Nanobody recognition of a Microbulbifer acetyltransferase

The target is the [ribosomal protein bS18]-alanine N-acetyltransferase of Microbulbifer. The site considered here comprises several strands and their neighbouring loops, with a mixture of nonpolar, polar and charged side chains. All structures and binding outcomes below are computed predictions, not measurements.

Target sequence: MSADDIAAVHTNEILAYSHPWTQDVFHDCLTNGCSCLVAETDNKIVGHGIMSAPFGQARIFNICIAPQWQGRGFGRLMVEHMLDVGRKYGAQIAFLEVRPSNVNAIRLYKSIGFSEVGRRRNYYPAEDSREDAIVMALPLTSGTAGFCSALRPRC

Starting nanobody (VHH) sequence: QVQLVESGGGLVQAGGSLRLSCAVSGRTSNIFGVGWFRQAPGKEREFVATIIRNINFTLYADSVKGRFTISRDTAKNMVFLQMNSLKIEDTALYYCAVILPGDFGVIDSPESIDYWGQGTQVTVSS

Co-folded model of the target and the binder:
């Protein structure tokens, strides 16, 4: 992802979520050492992902597949690629947060091997109230088959 | 509210072993992780080990890998640190620490800790 991608990324974000990230948040991620990923097909951005992997811990902050591309396996590919990026940086565990109401995302994360490890009460905005965040985690133990050297953030 | 009580500290010769215990009580149902930090005189508080609830994941500081083992007894709300092959540089005040599901800082950072114990002294002599 580059700064030139943010307008298209934001358009997909608005179409996919009731409470989307702003363009300024995406700009901050680019300047603050996040891994900012796009998935493309046919010269179109079909999805994006925002993560960091400091010191053996990967955090997935945002995952989006454009609505017209959903249900085709791109969500799984994006998550698996982000986990591989985490492994490359030496992450031993990945964390994410998800709305309990996002049943499809939870099903996907569980199918990949994520487990619930906690909840943040009233974390997400909702129409008439607030919604909890489910915190999920996945140990990253075998992606590099015992030859894993310490992966380092590129500076 | 969460309360933490450490025990098991003491004086031990280099190459020896100690086992630290942390009793965790209060509102324990939403604890994300439990860990150990230490502070040597004149130094900053540093990460030692942590264990994450529900997935049995453990993380260790490089300085203690292969010598220390963190474990838990979920039924008793106890967390343990088995310290083997102790070195003089392991001398420190050892703190039990609790992380709630909150703003996920780095789980090995003191700034990510929601509750601290009072500490138990470990002294390693030559």
């Amino acid at each position: 992802m580059s700064a030139d991608d943010i307008a298209a990324v934001h358009t997909n974000e608005i179409l996919a979520y009731s409470h989307p990230w702003t363009q300024d948040v995406f700009h901050d991620c680019l300047t603050n050492g996040c891994s900012c990923l796009v998935a493309e097909t046919d010269n179109k951005i079909v999805g994006h992902g925002i993560m960091s992997a400091p010191f053996g811990q990967a955090r997935i902050f945002n995952i989006c597949i454009a609505p017209q591309w959903q249900g085709r396996g791109f969500g799984r590919l994006m998550v698996e690629h982000m986990l591989d990026v985490g492994r490359k940086y030496g992450a031993q565990i990945a964390f994410l947060e998800v709305r309990p109401s996002n049943v499809n995302a939870i099903r996907l994360y569980k199918s990949i091997g994520f487990s619930e490890v906690g909840r943040r009460r009233n974390y997400y905005p909702a129409e008439d109230s607030r919604e909890d965040a489910i915190v999920m985690a996945l140990p990253l133990t075998s992606g590099t088959a015992g030859f894993c050297s310490a992966l380092r953030p590129r500076c | 509210q969460v309360q933490l009580v450490e025990s098991g500290g003491g004086l031990v010769q280099a190459g020896g072993s100690l086992r630290l215990s942390c009793a965790v009580s209060g509102r324990t149902s939403n604890i994300f992780g439990v860990g150990w930090f230490r502070q040597a005189p004149g130094k900053e508080r540093e990460f030692v080990a942590t264990i994450i609830r529900n997935i049995n994941f453990t993380l260790y500081a490089d300085s203690v890998k292969g010598r220390f083992t963190i474990s838990r007894d979920t039924a008793k709300n106890m967390v343990f640190l088995q310290m083997n092959s102790l070195k003089i540089e392991d001398t420190a005040l050892y703190y039990c620490a609790v992380i709630l599901p909150g703003d996920f800082g780095v789980i090995d950072s003191p700034e990510s800790i929601d509750y601290w114990g009072q500490g138990t002294q470990v002294t390693v002599s030559s």

Numbering runs sequentially along each chain and follows no antibody scheme. Each variant is made from the running best and compared with it, beginning with the starting nanobody, which has no reliable modelled position on the target.

Consider V106Y, in the binding loop CDR3, which is predicted to improve binding. The nanobody now takes a defined position, with its tyrosine against Pro54 and Gln57 of a target loop. The broad ring probably covers surface that the short valine cannot reach. This variant becomes the running best.

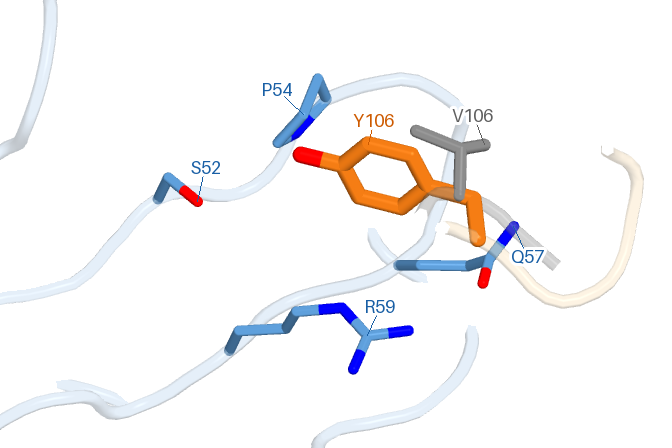
V106Y is shown with the old side chain in gray, the new one in orange, and target Ser52, Pro54, Gln57 and Arg59 in blue. These views use one predicted model apiece and draw its polar contacts as dashes; the discussion ignores those that don't recur across predictions.

In the I55N variant, predicted recognition of the target is far poorer than in the running best. Ile55 of CDR2 rests on target Val117 and Pro139, whereas the asparagine variant cannot be placed reliably. A polar amide is probably a poor partner for this nonpolar patch, and isoleucine stays.

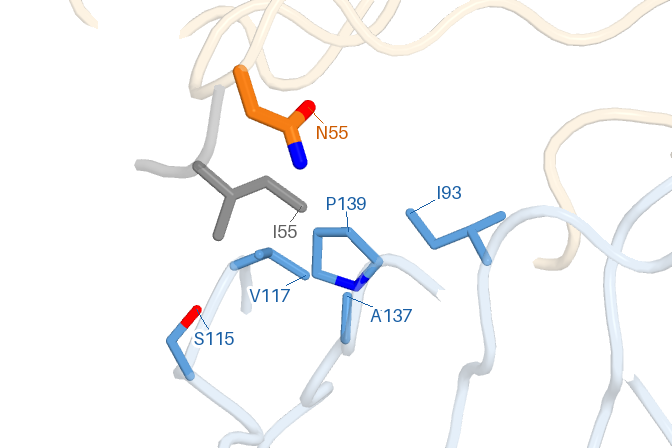
I55N is shown with target Ile93, Val117, Ala137 and Pro139.

For P101W, predicted affinity is sharply down. Pro101 of CDR3 lies against target Gly118 and Arg119, and with tryptophan no convincing complex forms. Because a glycine lets a partner approach the strand closely, the large indole may have too little room. The mutation is dropped.

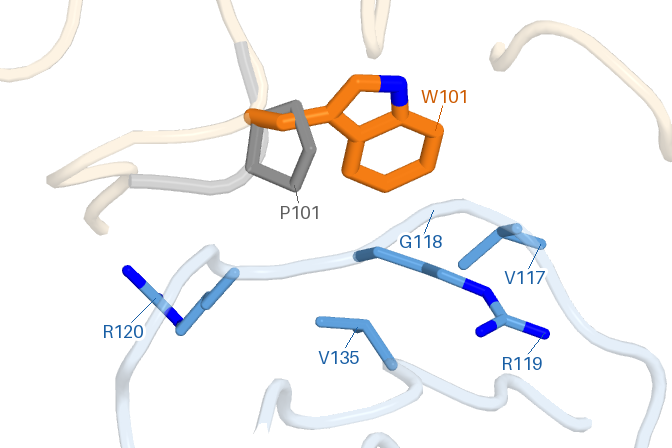
P101W is shown with target Gly118, Arg119, Arg120 and Val135.

Consider G102W, which is expected to worsen binding. The backbone of this CDR3 glycine forms a hydrogen bond with target Arg120, but the tryptophan variant has an uncertain placement. A bulky, rigid ring may hinder that backbone approach. The running best stands.

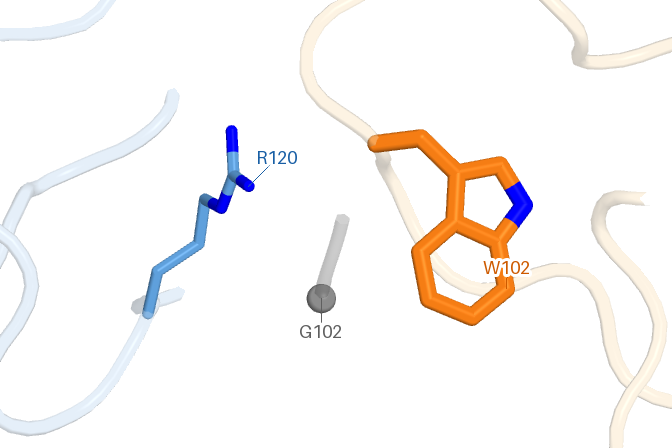
G102W is laid onto the earlier design's pose, with target Arg120 drawn.

In the S109Q variant, modelled recognition is improved over the running best. Ser109 of CDR3 makes no lasting contact, while glutamine reaches target Phe55. Its extra length seems to extend the interface along the loop that binder Tyr106 already touches. The mutation is carried forward.

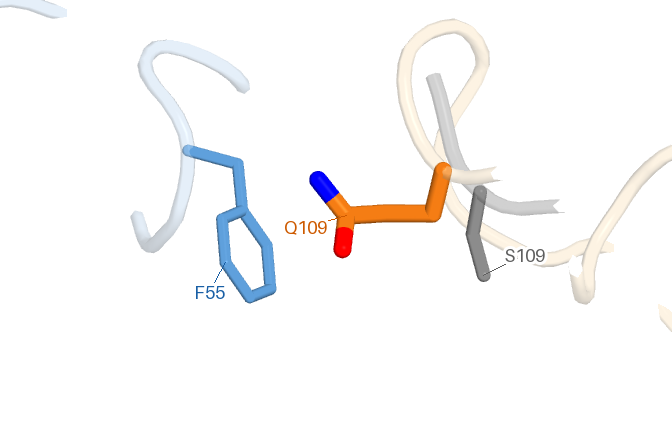
S109Q is shown with target Phe55.

With I107D, predicted affinity falls steeply. Ile107 of CDR3 leans on target Gln57 and hydrogen bonds to it through the backbone, whereas aspartate leaves the complex ill defined. The likely costs are lost nonpolar packing and a charge partly withdrawn from water. Aspartate is not kept.

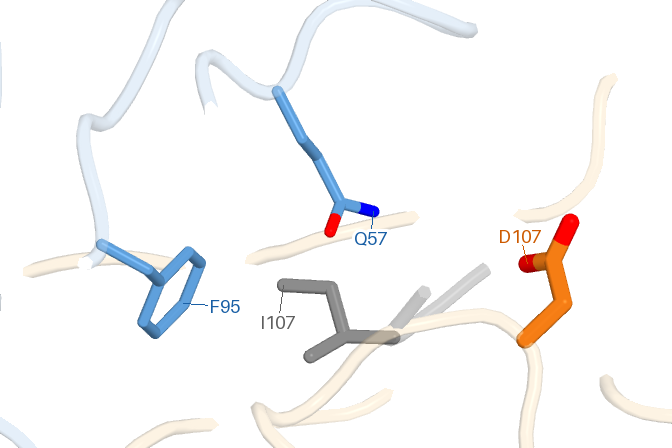
I107D is shown with target Gln57 and Phe95.

Consider I107L, which is predicted to strengthen binding. Leucine keeps the same backbone hydrogen bond and packing with target Gln57, so the contacts do not explain the gain. Branching farther from the backbone may simply fit more comfortably. Leucine joins the running best.

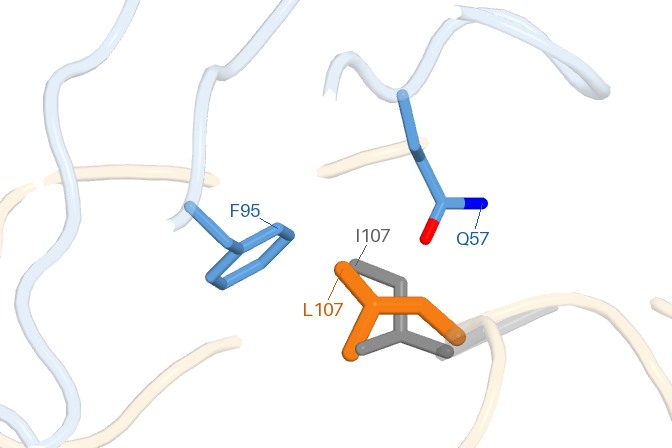
I107L is shown with target Gln57 and Phe95.

In the P101I variant, computed recognition is better than in the running best. Isoleucine preserves proline's contacts with target Gly118 and Arg119 and adds Val135, although binder Ile52 loses touch with target Val117. Set beside the tryptophan result, this suggests room for a moderately larger aliphatic group but not an indole. The mutation is kept.

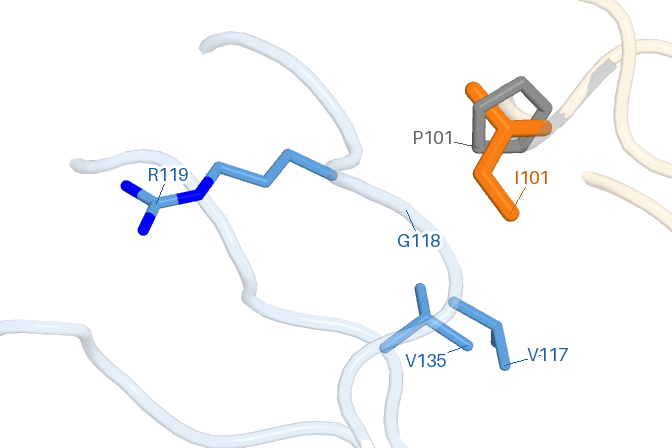
P101I is shown with target Val117, Gly118, Arg119 and Val135.

For N54K, predicted affinity is essentially flat. Asn54 of CDR2 only grazes target Glu116 and Val117. Lysine settles against the valine but forms no salt bridge with the glutamate, and the added packing appears to be worth little. Asparagine stays.

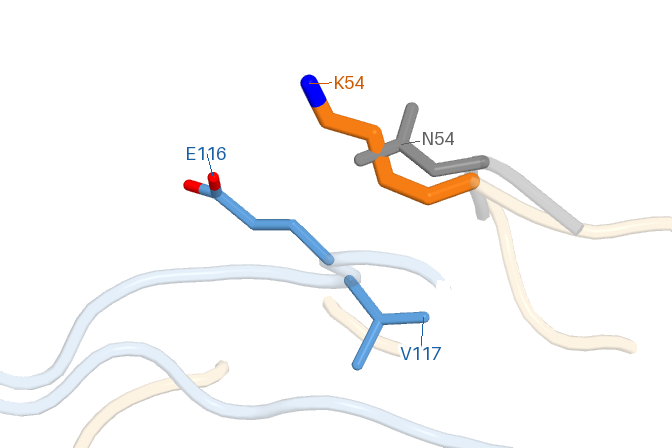
N54K is shown with target Glu116 and Val117.

Consider Y106G, which is expected to weaken binding greatly. In the running best, the tyrosine spans target Pro54, Phe55, Gln57 and Arg59, while glycine merely brushes Phe55, Gln57 and Arg59. Binder Phe104 also parts from target Val135, and binder Asp108 loses its hydrogen bond to target Gln57. The ring thus seems to brace its CDR3 neighbours as well as cover the target, and it is retained.

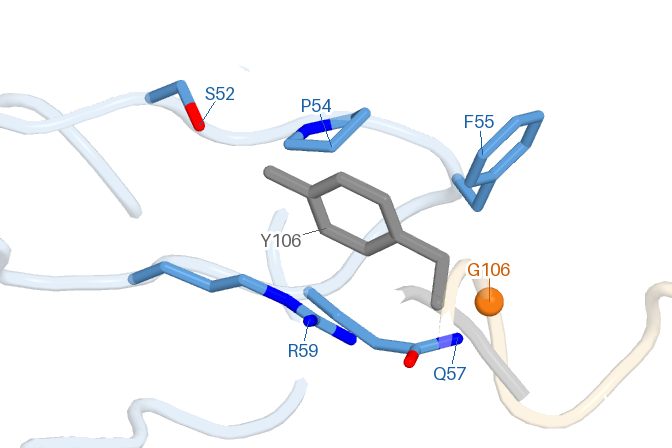
Y106G is shown with target Pro54, Phe55, Gln57 and Arg59.

In the N54M variant, predicted recognition is about equal to that of the running best. Like lysine, methionine turns a glancing contact with target Val117 into closer packing, but here binder Ile101 loses contact with target Arg119. Position 54 appears to tolerate quite different side chains without rewarding them. The running best is unchanged.

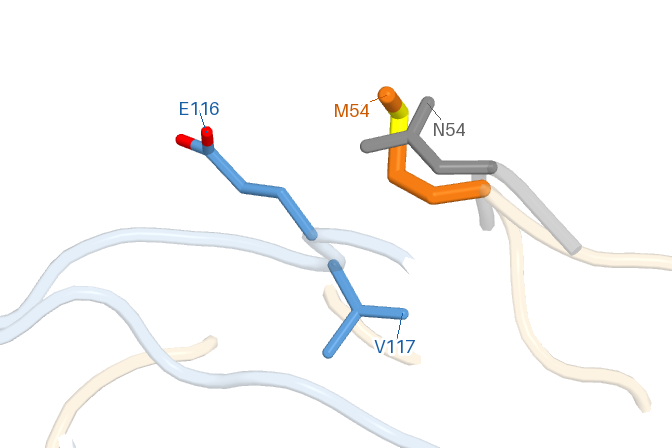
N54M is shown with target Glu116 and Val117.

With G102Q, predicted affinity is up. Glutamine keeps the backbone hydrogen bond to target Arg120, lies against that residue and adds a hydrogen bond to the backbone of target Arg121. In CDR2, Arg53 and Asn54 gain packing against target Val117. A slender, flexible polar chain can apparently use space that tryptophan cannot. The mutation is carried forward.

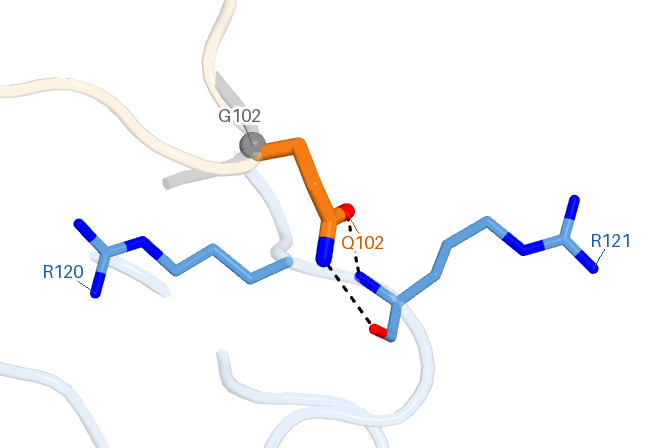
G102Q is shown with target Arg120 and Arg121.

Consider I101H, which is predicted to worsen binding. Histidine still touches target Gly118 and hydrogen bonds to the Arg119 backbone, but gives up isoleucine's packing with Arg119 and Val135 and its backbone bond to Arg120. Binder Arg53 leaves target Val117, and binder Phe104 loses its backbone bond to target Arg59. A new bond from binder Asn54 to the target Val117 backbone and contact between binder Gln102 and target Arg121 do not appear to compensate. Aliphatic fit probably matters more here than added polarity, and isoleucine stays.

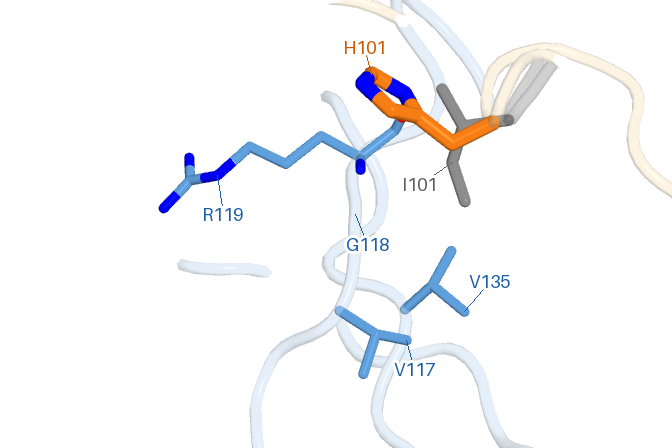
I101H is shown with target Val117, Gly118, Arg119 and Val135.

In the I52K variant, modelled recognition is far poorer than in the running best. Ile52 of CDR2 sits against target Phe95, and with lysine the nanobody has no dependable placement. Burying a charge beside this nonpolar surface is a plausible cause. The mutation is discarded.

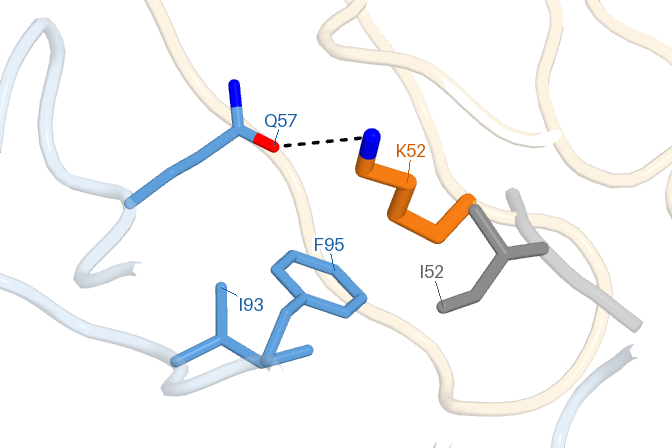
I52K is shown with target Gln57, Ile93 and Phe95.

For G33A, predicted affinity is about level. Neither glycine nor alanine at this CDR1 position makes lasting contact with the target. Around target Val117, binder Ile52 gains packing and binder Asn54 bonds to the valine's backbone, while binder Arg53 loses contact. These shifts may roughly cancel, and glycine remains.

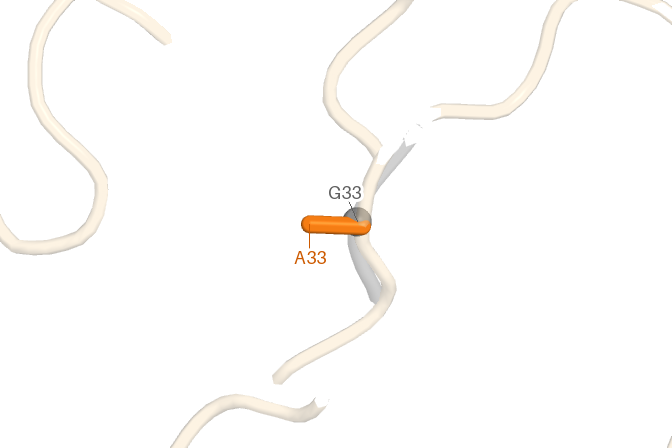
G33A is shown with no target residue near enough to draw.

Consider F57V, which is expected to weaken binding severely. Phe57 of CDR2 bridges target Gln92, Ile93 and Pro139, whereas valine reaches only Ile93. Binder Arg53 and Asn54 also lose target Val117, and binder Ile55 loses target Pro139. New contacts arise from binder Phe47 to target Phe55 and from binder Leu59 to target Gly56 and Gln57, suggesting that the nanobody shifts without the ring to anchor CDR2. Phenylalanine is retained.

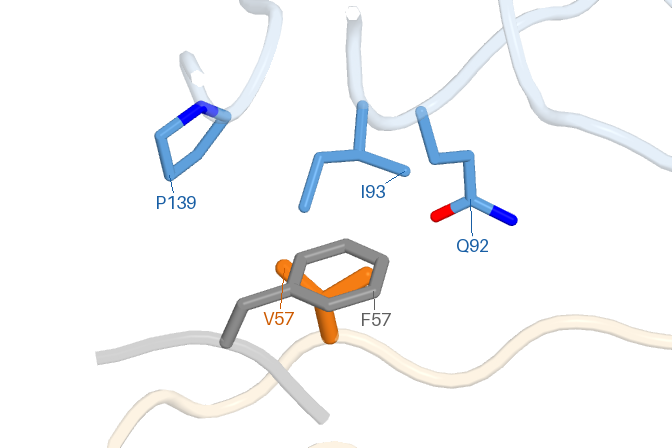
F57V is shown with target Gln92, Ile93 and Pro139.

The best design overall is P101I+G102Q+V106Y+I107L+S109Q. It is predicted to bind far better than the starting nanobody, and its interface is modelled with confidence.

Final sequence: QVQLVESGGGLVQAGGSLRLSCAVSGRTSNIFGVGWFRQAPGKEREFVATIIRNINFTLYADSVKGRFTISRDTAKNMVFLQMNSLKIEDTALYYCAVILIQDFGYLDQPESIDYWGQGTQVTVSS

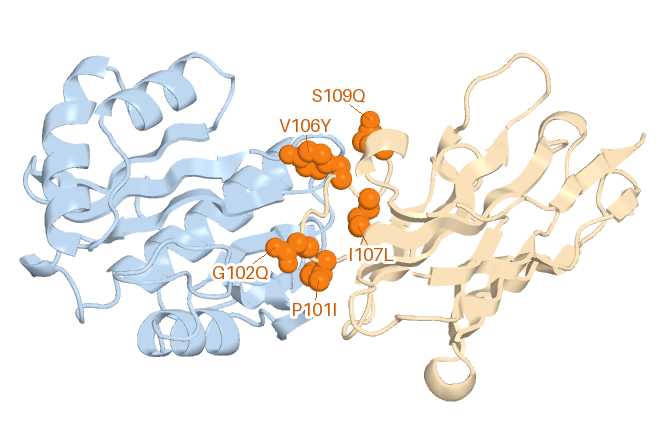
The whole final complex is shown with the target in pale blue, the binder in pale orange and the side chains that differ from the start as orange spheres.

The predictions favor a binder whose CDR3 spans the target from the Pro54 to Gln57 loop across to Arg120. On the loop side, they favor an aromatic ring at binder position 106, leucine at 107 and the reach of glutamine at 109. On the strand side, they favor a medium aliphatic residue at 101 and a flexible hydrogen bonding one at 102. Between these, binder Phe104 lies against target Arg59, Phe95, Arg120 and Val135, although no variant tests its importance.

In CDR2, the predictions favor nonpolar cover for target Ile93, Phe95, Val117 and Pro139, supplied by isoleucines at 52 and 55 and phenylalanine at 57. Binder positions 33 and 54 are largely indifferent to the mutations tried. For predicted binding, the changes to avoid are charged or polar replacements at 52, 55 and 107, tryptophan at 101 or 102, histidine at 101, and removal of the rings at 57 and 106.